Mutating a minibinder against tubulin-specific chaperone A

The surface this binder covers is a mostly helical stretch of tubulin-specific chaperone A from Helotiales, rich in acidic side chains, with some small and hydrophobic residues among them. The binder is a helical miniprotein of 94 residues. All structures and binding changes described here come from computer predictions, and none is measured.

Target sequence, possibly one domain of the protein: MSFSSRASESPVHCPLRAPISTRHTTIPTRSPRALHRLYSEKSSADGLIESIQDQYAVARDEFEIASEETERQTAYAQADRNAAREELNKLKGMYDEALEGENGEEIQMRVGNRIRELDHAVQALEELAKRGD

Starting binder: EEEEKEEEEEYSDEQVKEILKELLKDLEKIIKESGSDDAEEVIRKLSRIDLKRLIRFLKNPRIRSKFEEYIKKEGNPKYVKIYLFLIELVEKKQ

In silico complex, binder last:
Amino acid sequence: MSFSSRASESPVHCPLRAPISTRHTTIPTRSPRALHRLYSEKSSADGLIESIQDQYAVARDEFEIASEETERQTAYAQADRNAAREELNKLKGMYDEALEGENGEEIQMRVGNRIRELDHAVQALEELAKRGD
Amino acid sequence: EEEEKEEEEEYSDEQVKEILKELLKDLEKIIKESGSDDAEEVIRKLSRIDLKRLIRFLKNPRIRSKFEEYIKKEGNPKYVKIYLFLIELVEKKQ
Repeated sequence: MSFSSRASESPVHCPLRAPISTRHTTIPTRSPRALHRLYSEKSSADGLIESIQDQYAVARDEFEIASEETERQTAYAQADRNAAREELNKLKGMYDEALEGENGEEIQMRVGNRIRELDHAVQALEELAKRGD
Repeated sequence: EEEEKEEEEEYSDEQVKEILKELLKDLEKIIKESGSDDAEEVIRKLSRIDLKRLIRFLKNPRIRSKFEEYIKKEGNPKYVKIYLFLIELVEKKQ
């Protein structure tokens, strides 16, 4: 039994958050117009898009869990809906700021529809919960 | 008056009881399935979402207090170690 307390490592910032998230699945929906702009703003737009996509993945994960918990009417359902709303609001804030920057059109073309769809989904889940008694 | 302090009273008394019941149930399951006596290893088996959920709830004073009462009553050293580790995370992170 010689293990001496957590020994050391404790990467408290679980590496879960960033790396593997869908990097190579960032394939846009093959928007022809966005392709034209992508090649002209590769370095700066890519960084912003990566950040937004990371936060989108977080918000989407929270939404999926909240949806499942709401359907099952678990004790976590409301808290998970709140968490999904929080992460979505964070995402929307990042998106709104990015839209006002130099890369706004590219940002909108690459991630705008996806964010709107998630926003609508979270809203629908919240409305369903109000009816769900 | 407590309803007027709803900003800090995010959950009703009934919700707190149900949340606590589910948290303890989920934690017990993971503890049994982990096979490890190391609190950090048990916590690492939680999904990212489950861990964030735990941290978020333990930031709530009412939930934290009742969680702590249960841990003391349970008397299981493994639960105590896990609780202390979780509280370290709560106090070190957002």

Each variant is made from the template, the best design so far, and compared with it. The first template is the starting binder, which has no reliable predicted position on the target.

After Arg53→Lys, in the binder's third helix, the binder is predicted to hold on to the target more loosely than the template does. Lysine keeps the positive charge but lacks arginine's flat, hydrogen-bonding guanidinium group. Neither design docks convincingly, so no contact explains the loss, and Arg53 stays.

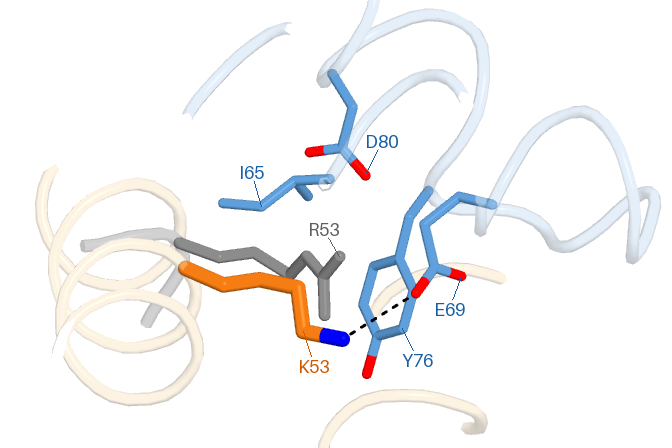
Arg53→Lys near target Ile65, Glu69, Tyr76 and Asp80, with the old binder laid onto the new pose, the old side chain gray, the new one orange and target residues blue. Throughout, dashed lines are the polar contacts of just the one model drawn; only those that persist from model to model count as bonds in the text.

Once Ile49→Lys is made in the same helix, binding is expected to stay about level with the template. A branched hydrocarbon gives way to a flexible, positive side chain, which might seem suited to an acidic target. The binder still finds no settled position, and the mutation is set aside.

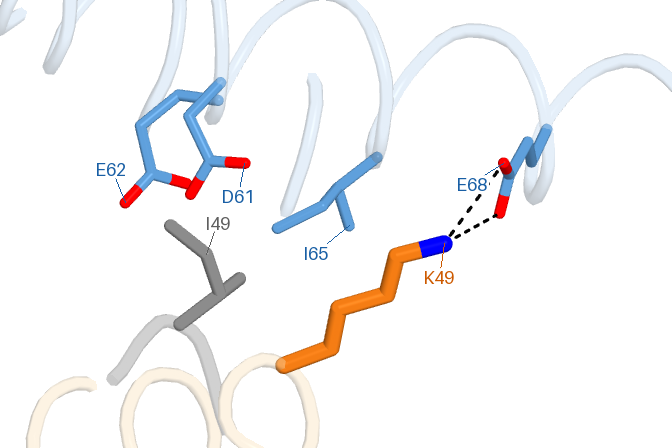
Ile49→Lys beside target Asp61, Glu62, Ile65 and Glu68.

Bearing Arg48→Tyr, the binder is predicted to bind with roughly unchanged strength. This trades a positive charge on the third helix for an aromatic ring, but docking remains uncertain with either residue. The template keeps arginine.

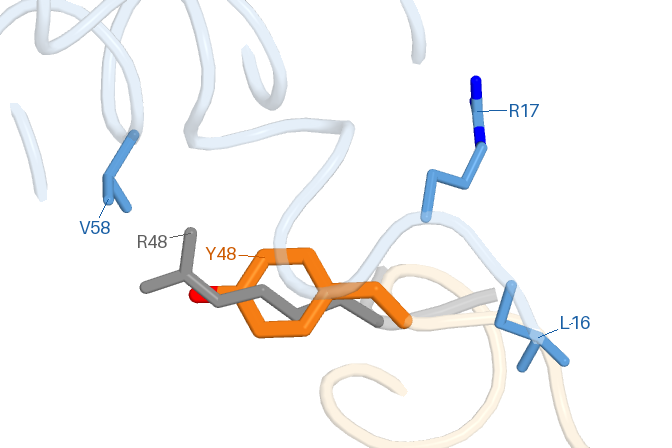
Arg48→Tyr with target Leu16, Arg17 and Val58.

After Glu18→Leu in the first helix and Glu40→Gln in the second, the modelled grip is looser than the template's. Each mutation removes a negative charge, yet the complex stays poorly defined. Their effects cannot be separated, and both are dropped.

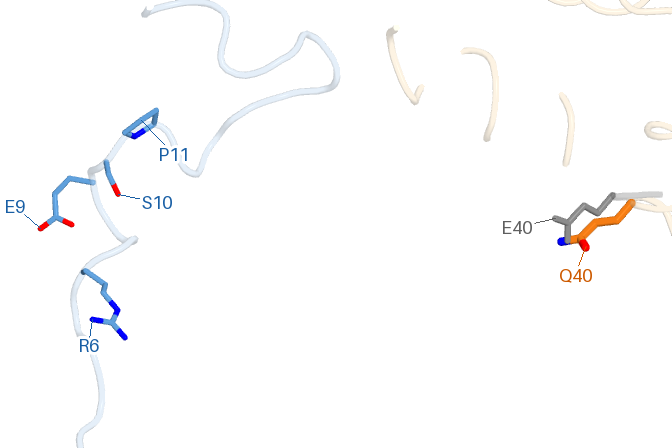
Glu40→Gln with target Arg6, Glu9, Ser10 and Pro11.

With Glu40→Asp alone, binding is expected to remain about level. The second helix keeps its charge on a side chain one carbon shorter. No dependable interface appears, and Glu40 is retained.

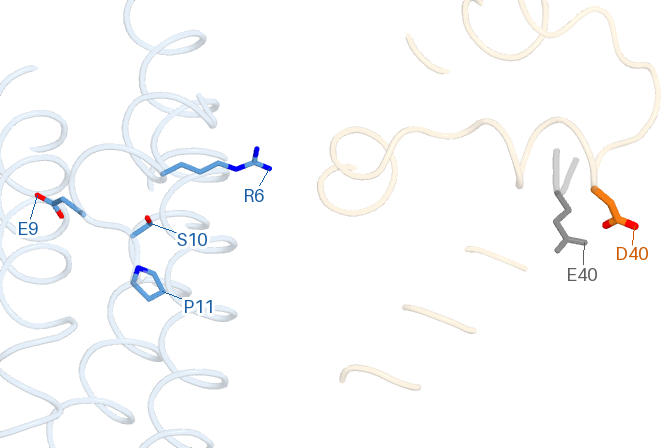
Glu40→Asp with target Arg6, Glu9, Ser10 and Pro11.

Bearing Leu23→Ile and Glu40→Arg, the binder is predicted to bind less strongly. The former moves a side-chain branch next to the backbone, which helices generally tolerate less well, and the latter reverses a charge. With no trustworthy docking, neither can be singled out, and neither is kept.

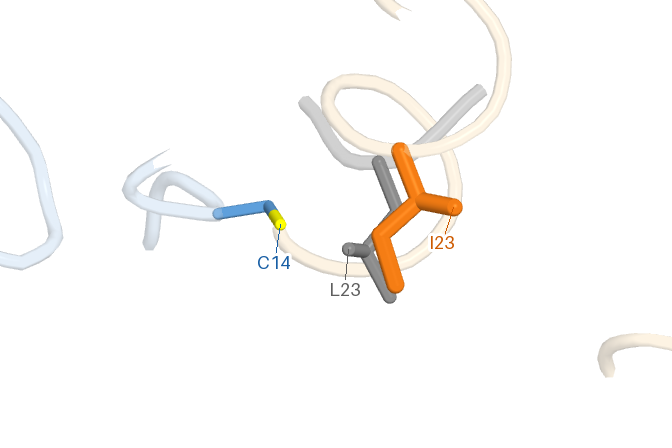
Leu23→Ile with target Cys14, the old binder laid onto the new pose.

After Glu18→Ile, the binder is expected to hold on more loosely. As with the earlier leucine, a hydrophobic residue at this first-helix position leaves the binder without a clear placement. Isoleucine's weaker preference for helices could contribute, but there are no reliable contacts to consult. Glu18 stays.

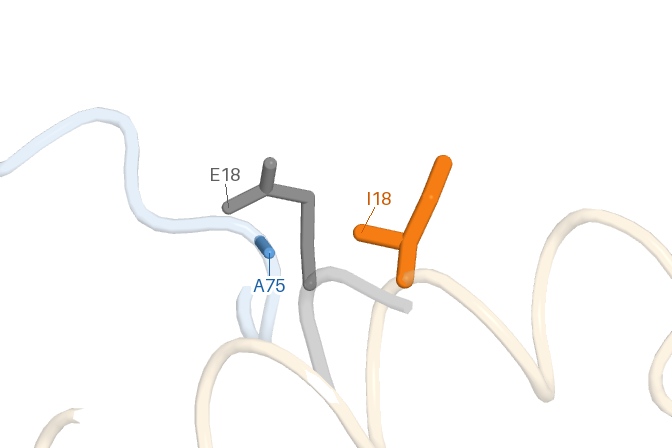
Glu18→Ile near target Ala75.

Once Glu22→Asp is introduced, one helical turn further along, predicted binding decreases. The negative charge remains and now sits closer to the backbone. The binder's position is still unresolved, so the cause is unclear, and the mutation is discarded.

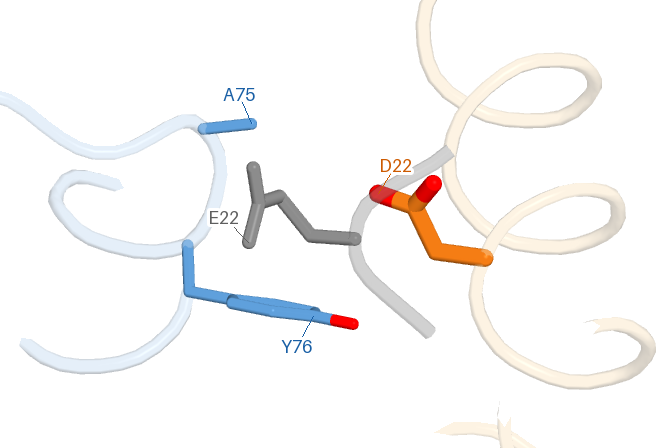
Glu22→Asp near target Ala75 and Tyr76.

Bearing Glu22→Gln, the binder is predicted to bind more strongly. Where the template had no credible docking, this variant has a defined interface, in which Gln22 rests against target Tyr76 and shares a backbone hydrogen bond with it. Glutamine is about the size of glutamate but neutral. Since neither acid at this position gives a settled complex, losing the charge plausibly eases the approach to an acidic surface. This variant becomes the template.

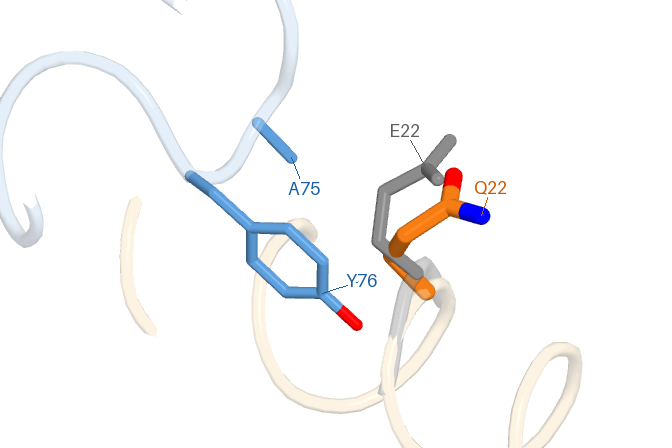
Glu22→Gln beside target Ala75 and Tyr76.

After Glu18→Ile and Lys52→Leu together, the predicted hold is far looser than the new template's. In the template, Glu18 only grazes target Ala75, while Lys52, on the third helix, forms a salt bridge with target Glu62. Leucine cannot make that bridge, and the variant loses its defined placement. The missing charge pair is a tempting explanation, but Glu18→Ile was also unfavorable on the starting binder, so both may contribute. Neither is carried forward.

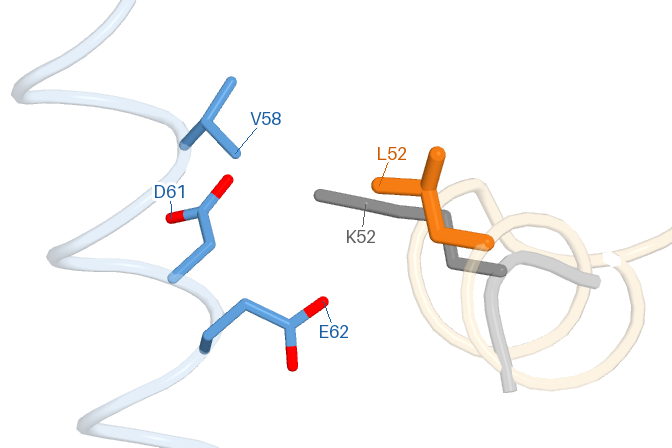
Lys52→Leu with target Val58, Asp61 and Glu62.

Once Gln15→Glu is made in the first helix, binding is expected to decrease. Gln15 forms a hydrogen bond with target Gln78, whereas the glutamate variant no longer docks reliably. An amide can both donate and accept hydrogen bonds, while a carboxylate only accepts them and brings negative charge toward an already acidic target. Either difference could matter, and Gln15 stays.

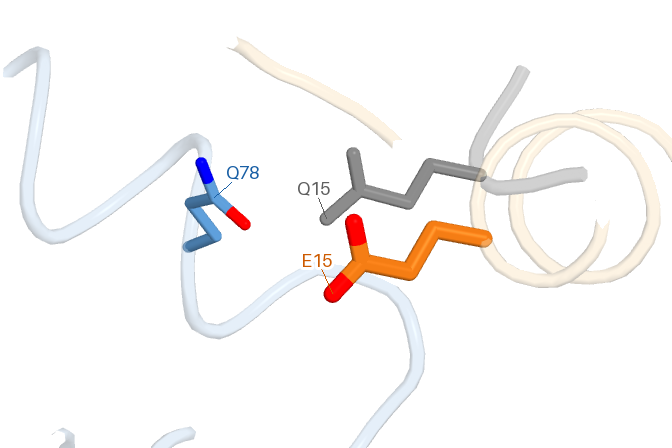
Gln15→Glu beside target Gln78.

Bearing Asp50→Gln, the binder is predicted to bind more strongly. Neither residue at this third-helix position touches the target consistently, so direct contacts do not explain the gain. Glutamine may stabilize the helix better than aspartate, or the lost negative charge may reduce repulsion at a distance. Gln50 joins Gln22 in the template.

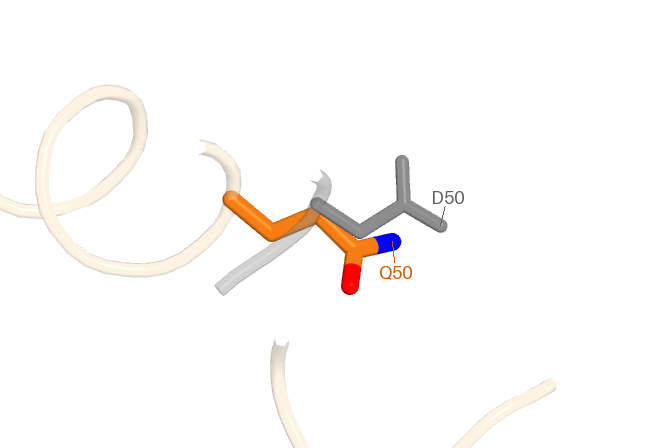
Asp50→Gln, with no target residue close enough to be drawn.

After Phe57→Tyr, the binder is expected to hold on far more loosely. Phe57, on the third helix, lies against target Tyr76 and Ala79, and with tyrosine the complex loses its defined arrangement. The only addition is a hydroxyl group, which suggests a close-fitting, nonpolar site with little room for an extra polar atom. The template keeps Phe57.

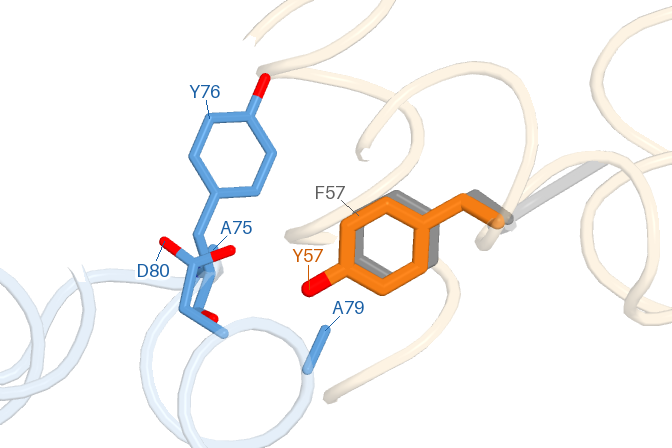
Phe57→Tyr with target Ala75, Tyr76, Ala79 and Asp80, the variant laid onto the earlier design's pose.

Once Arg56→Lys is made next door, predicted binding increases. Arg56 leans on target Ala83, whereas Lys56 forms a salt bridge with target Glu86. The charge is the same, so the gain may come from its finding an acidic partner in this arrangement of the complex. Lys56 enters the template.

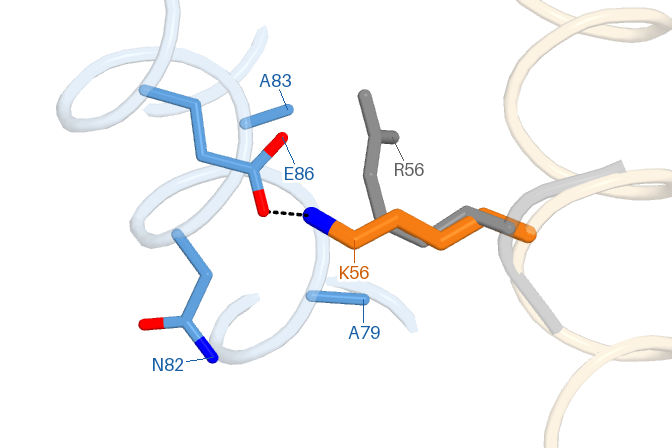
Arg56→Lys with target Ala79, Asn82, Ala83 and Glu86.

Bearing Arg53→His and Lys56→Arg, the binder is predicted to bind more strongly than that template. Arg53 lay against target Tyr76 and formed a salt bridge with Asp80. His53 nestles among target Glu69, Tyr76 and Asp80 and makes a hydrogen bond to Asp80. The restored Arg56 gives up lysine's bridge to Glu86 and pairs with target Glu62 and Asp80. Other contacts shift too. Binder Lys52 leaves target Glu87, gains a salt bridge with Asp61 and rests on Ile65, while binder Tyr11 moves from target Gln78 to Ala79.

This variant differs from the earlier Asp50→Gln template only by His53, so histidine is favored when position 56 is arginine. Its compact ring may let the helix seat differently, giving Arg56 acidic partners it previously lacked. Both mutations are carried forward.

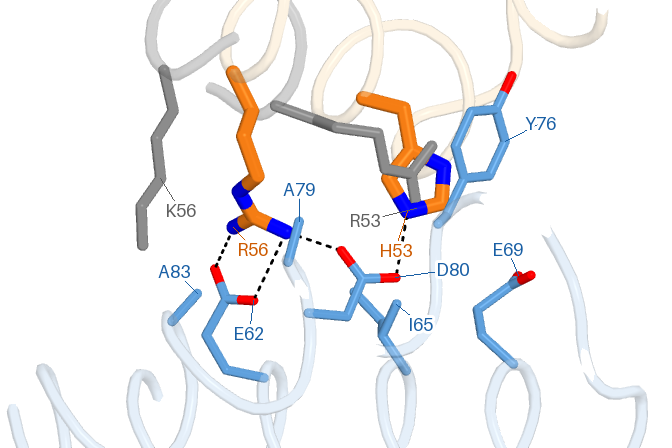
Arg53→His and Lys56→Arg with target Glu62, Ile65, Glu69, Tyr76, Ala79, Asp80 and Ala83.

After Glu18→Lys and Phe57→Leu, the modelled hold is far looser than the template's. Lys18 brushes target Gln73 as well as Ala75, which Glu18 also grazed. Leu57 still touches target Tyr76 but loses phenylalanine's contact with Ala79. Binder Leu23 loses its backbone hydrogen bond with Tyr76, and His53 no longer packs against Asp80. New contacts do not compensate: binder Glu10 makes a backbone hydrogen bond with target Gln78, Tyr11 returns to Gln78, and Gln22 meets Ala75. Leucine may fill the site less well than a flat ring, though Lys18 could share the responsibility. Both mutations are dropped.

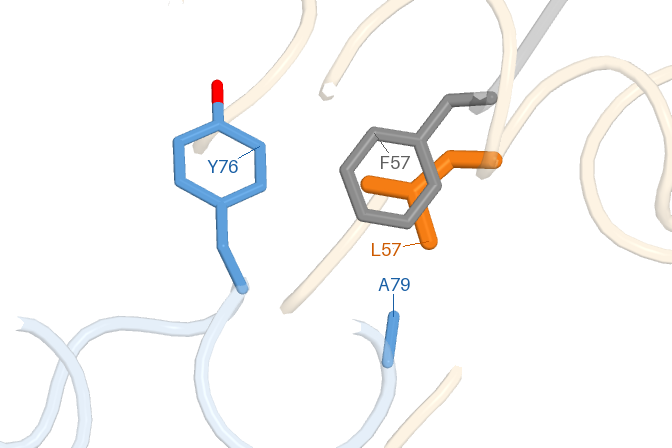
Phe57→Leu beside target Tyr76 and Ala79.

The best design overall carries Glu22→Gln, Asp50→Gln and Arg53→His, with position 56 back at its original arginine. It has a confidently modelled interface and is predicted to bind far better than the starting binder.

Final binder: EEEEKEEEEEYSDEQVKEILKQLLKDLEKIIKESGSDDAEEVIRKLSRIQLKHLIRFLKNPRIRSKFEEYIKKEGNPKYVKIYLFLIELVEKKQ

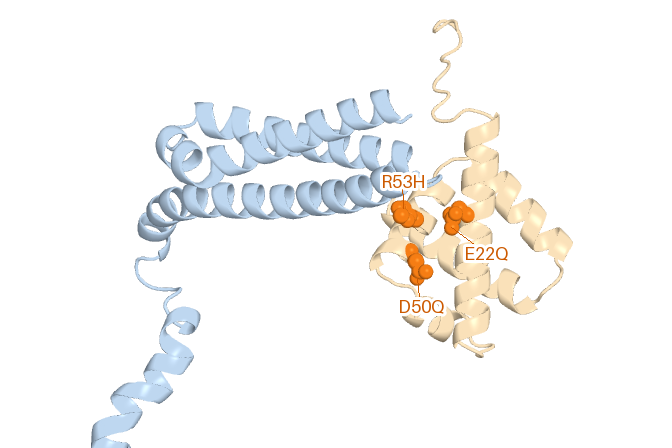
The whole final complex, with the target pale blue, the binder pale orange and the side chains that differ from the start shown as orange spheres.

For this target, the predictions favor a binder that surrounds Tyr76 with close-fitting side chains. From the binder's first helix, Gln22 and Leu23 pack against that ring and Asp26 forms a hydrogen bond with it. From the third, Phe57 covers Tyr76 and Ala79, and His53 links Tyr76 with Glu69 and Asp80. A neutral amide is preferred at position 22 and at position 15, which meets target Gln78. Binder Tyr11 and Ile19 add nonpolar contact with target Ala79 and Ala75, respectively.

Along the acidic patch, the predictions favor positive side chains that reach a partner: binder Arg48 with target Asp61, Lys52 with Asp61 and Glu62, and Arg56 with Glu62 and Asp80. Between them, binder Ile49 and Lys52 rest on target Ile65. Away from direct contact, glutamine is preferred to aspartate at position 50. The binder changes to avoid are acids at 15 and 22, tyrosine at 57 and isoleucine at 18. Leucine at 52 or 57 also looks risky, although each appears only alongside a mutation at position 18.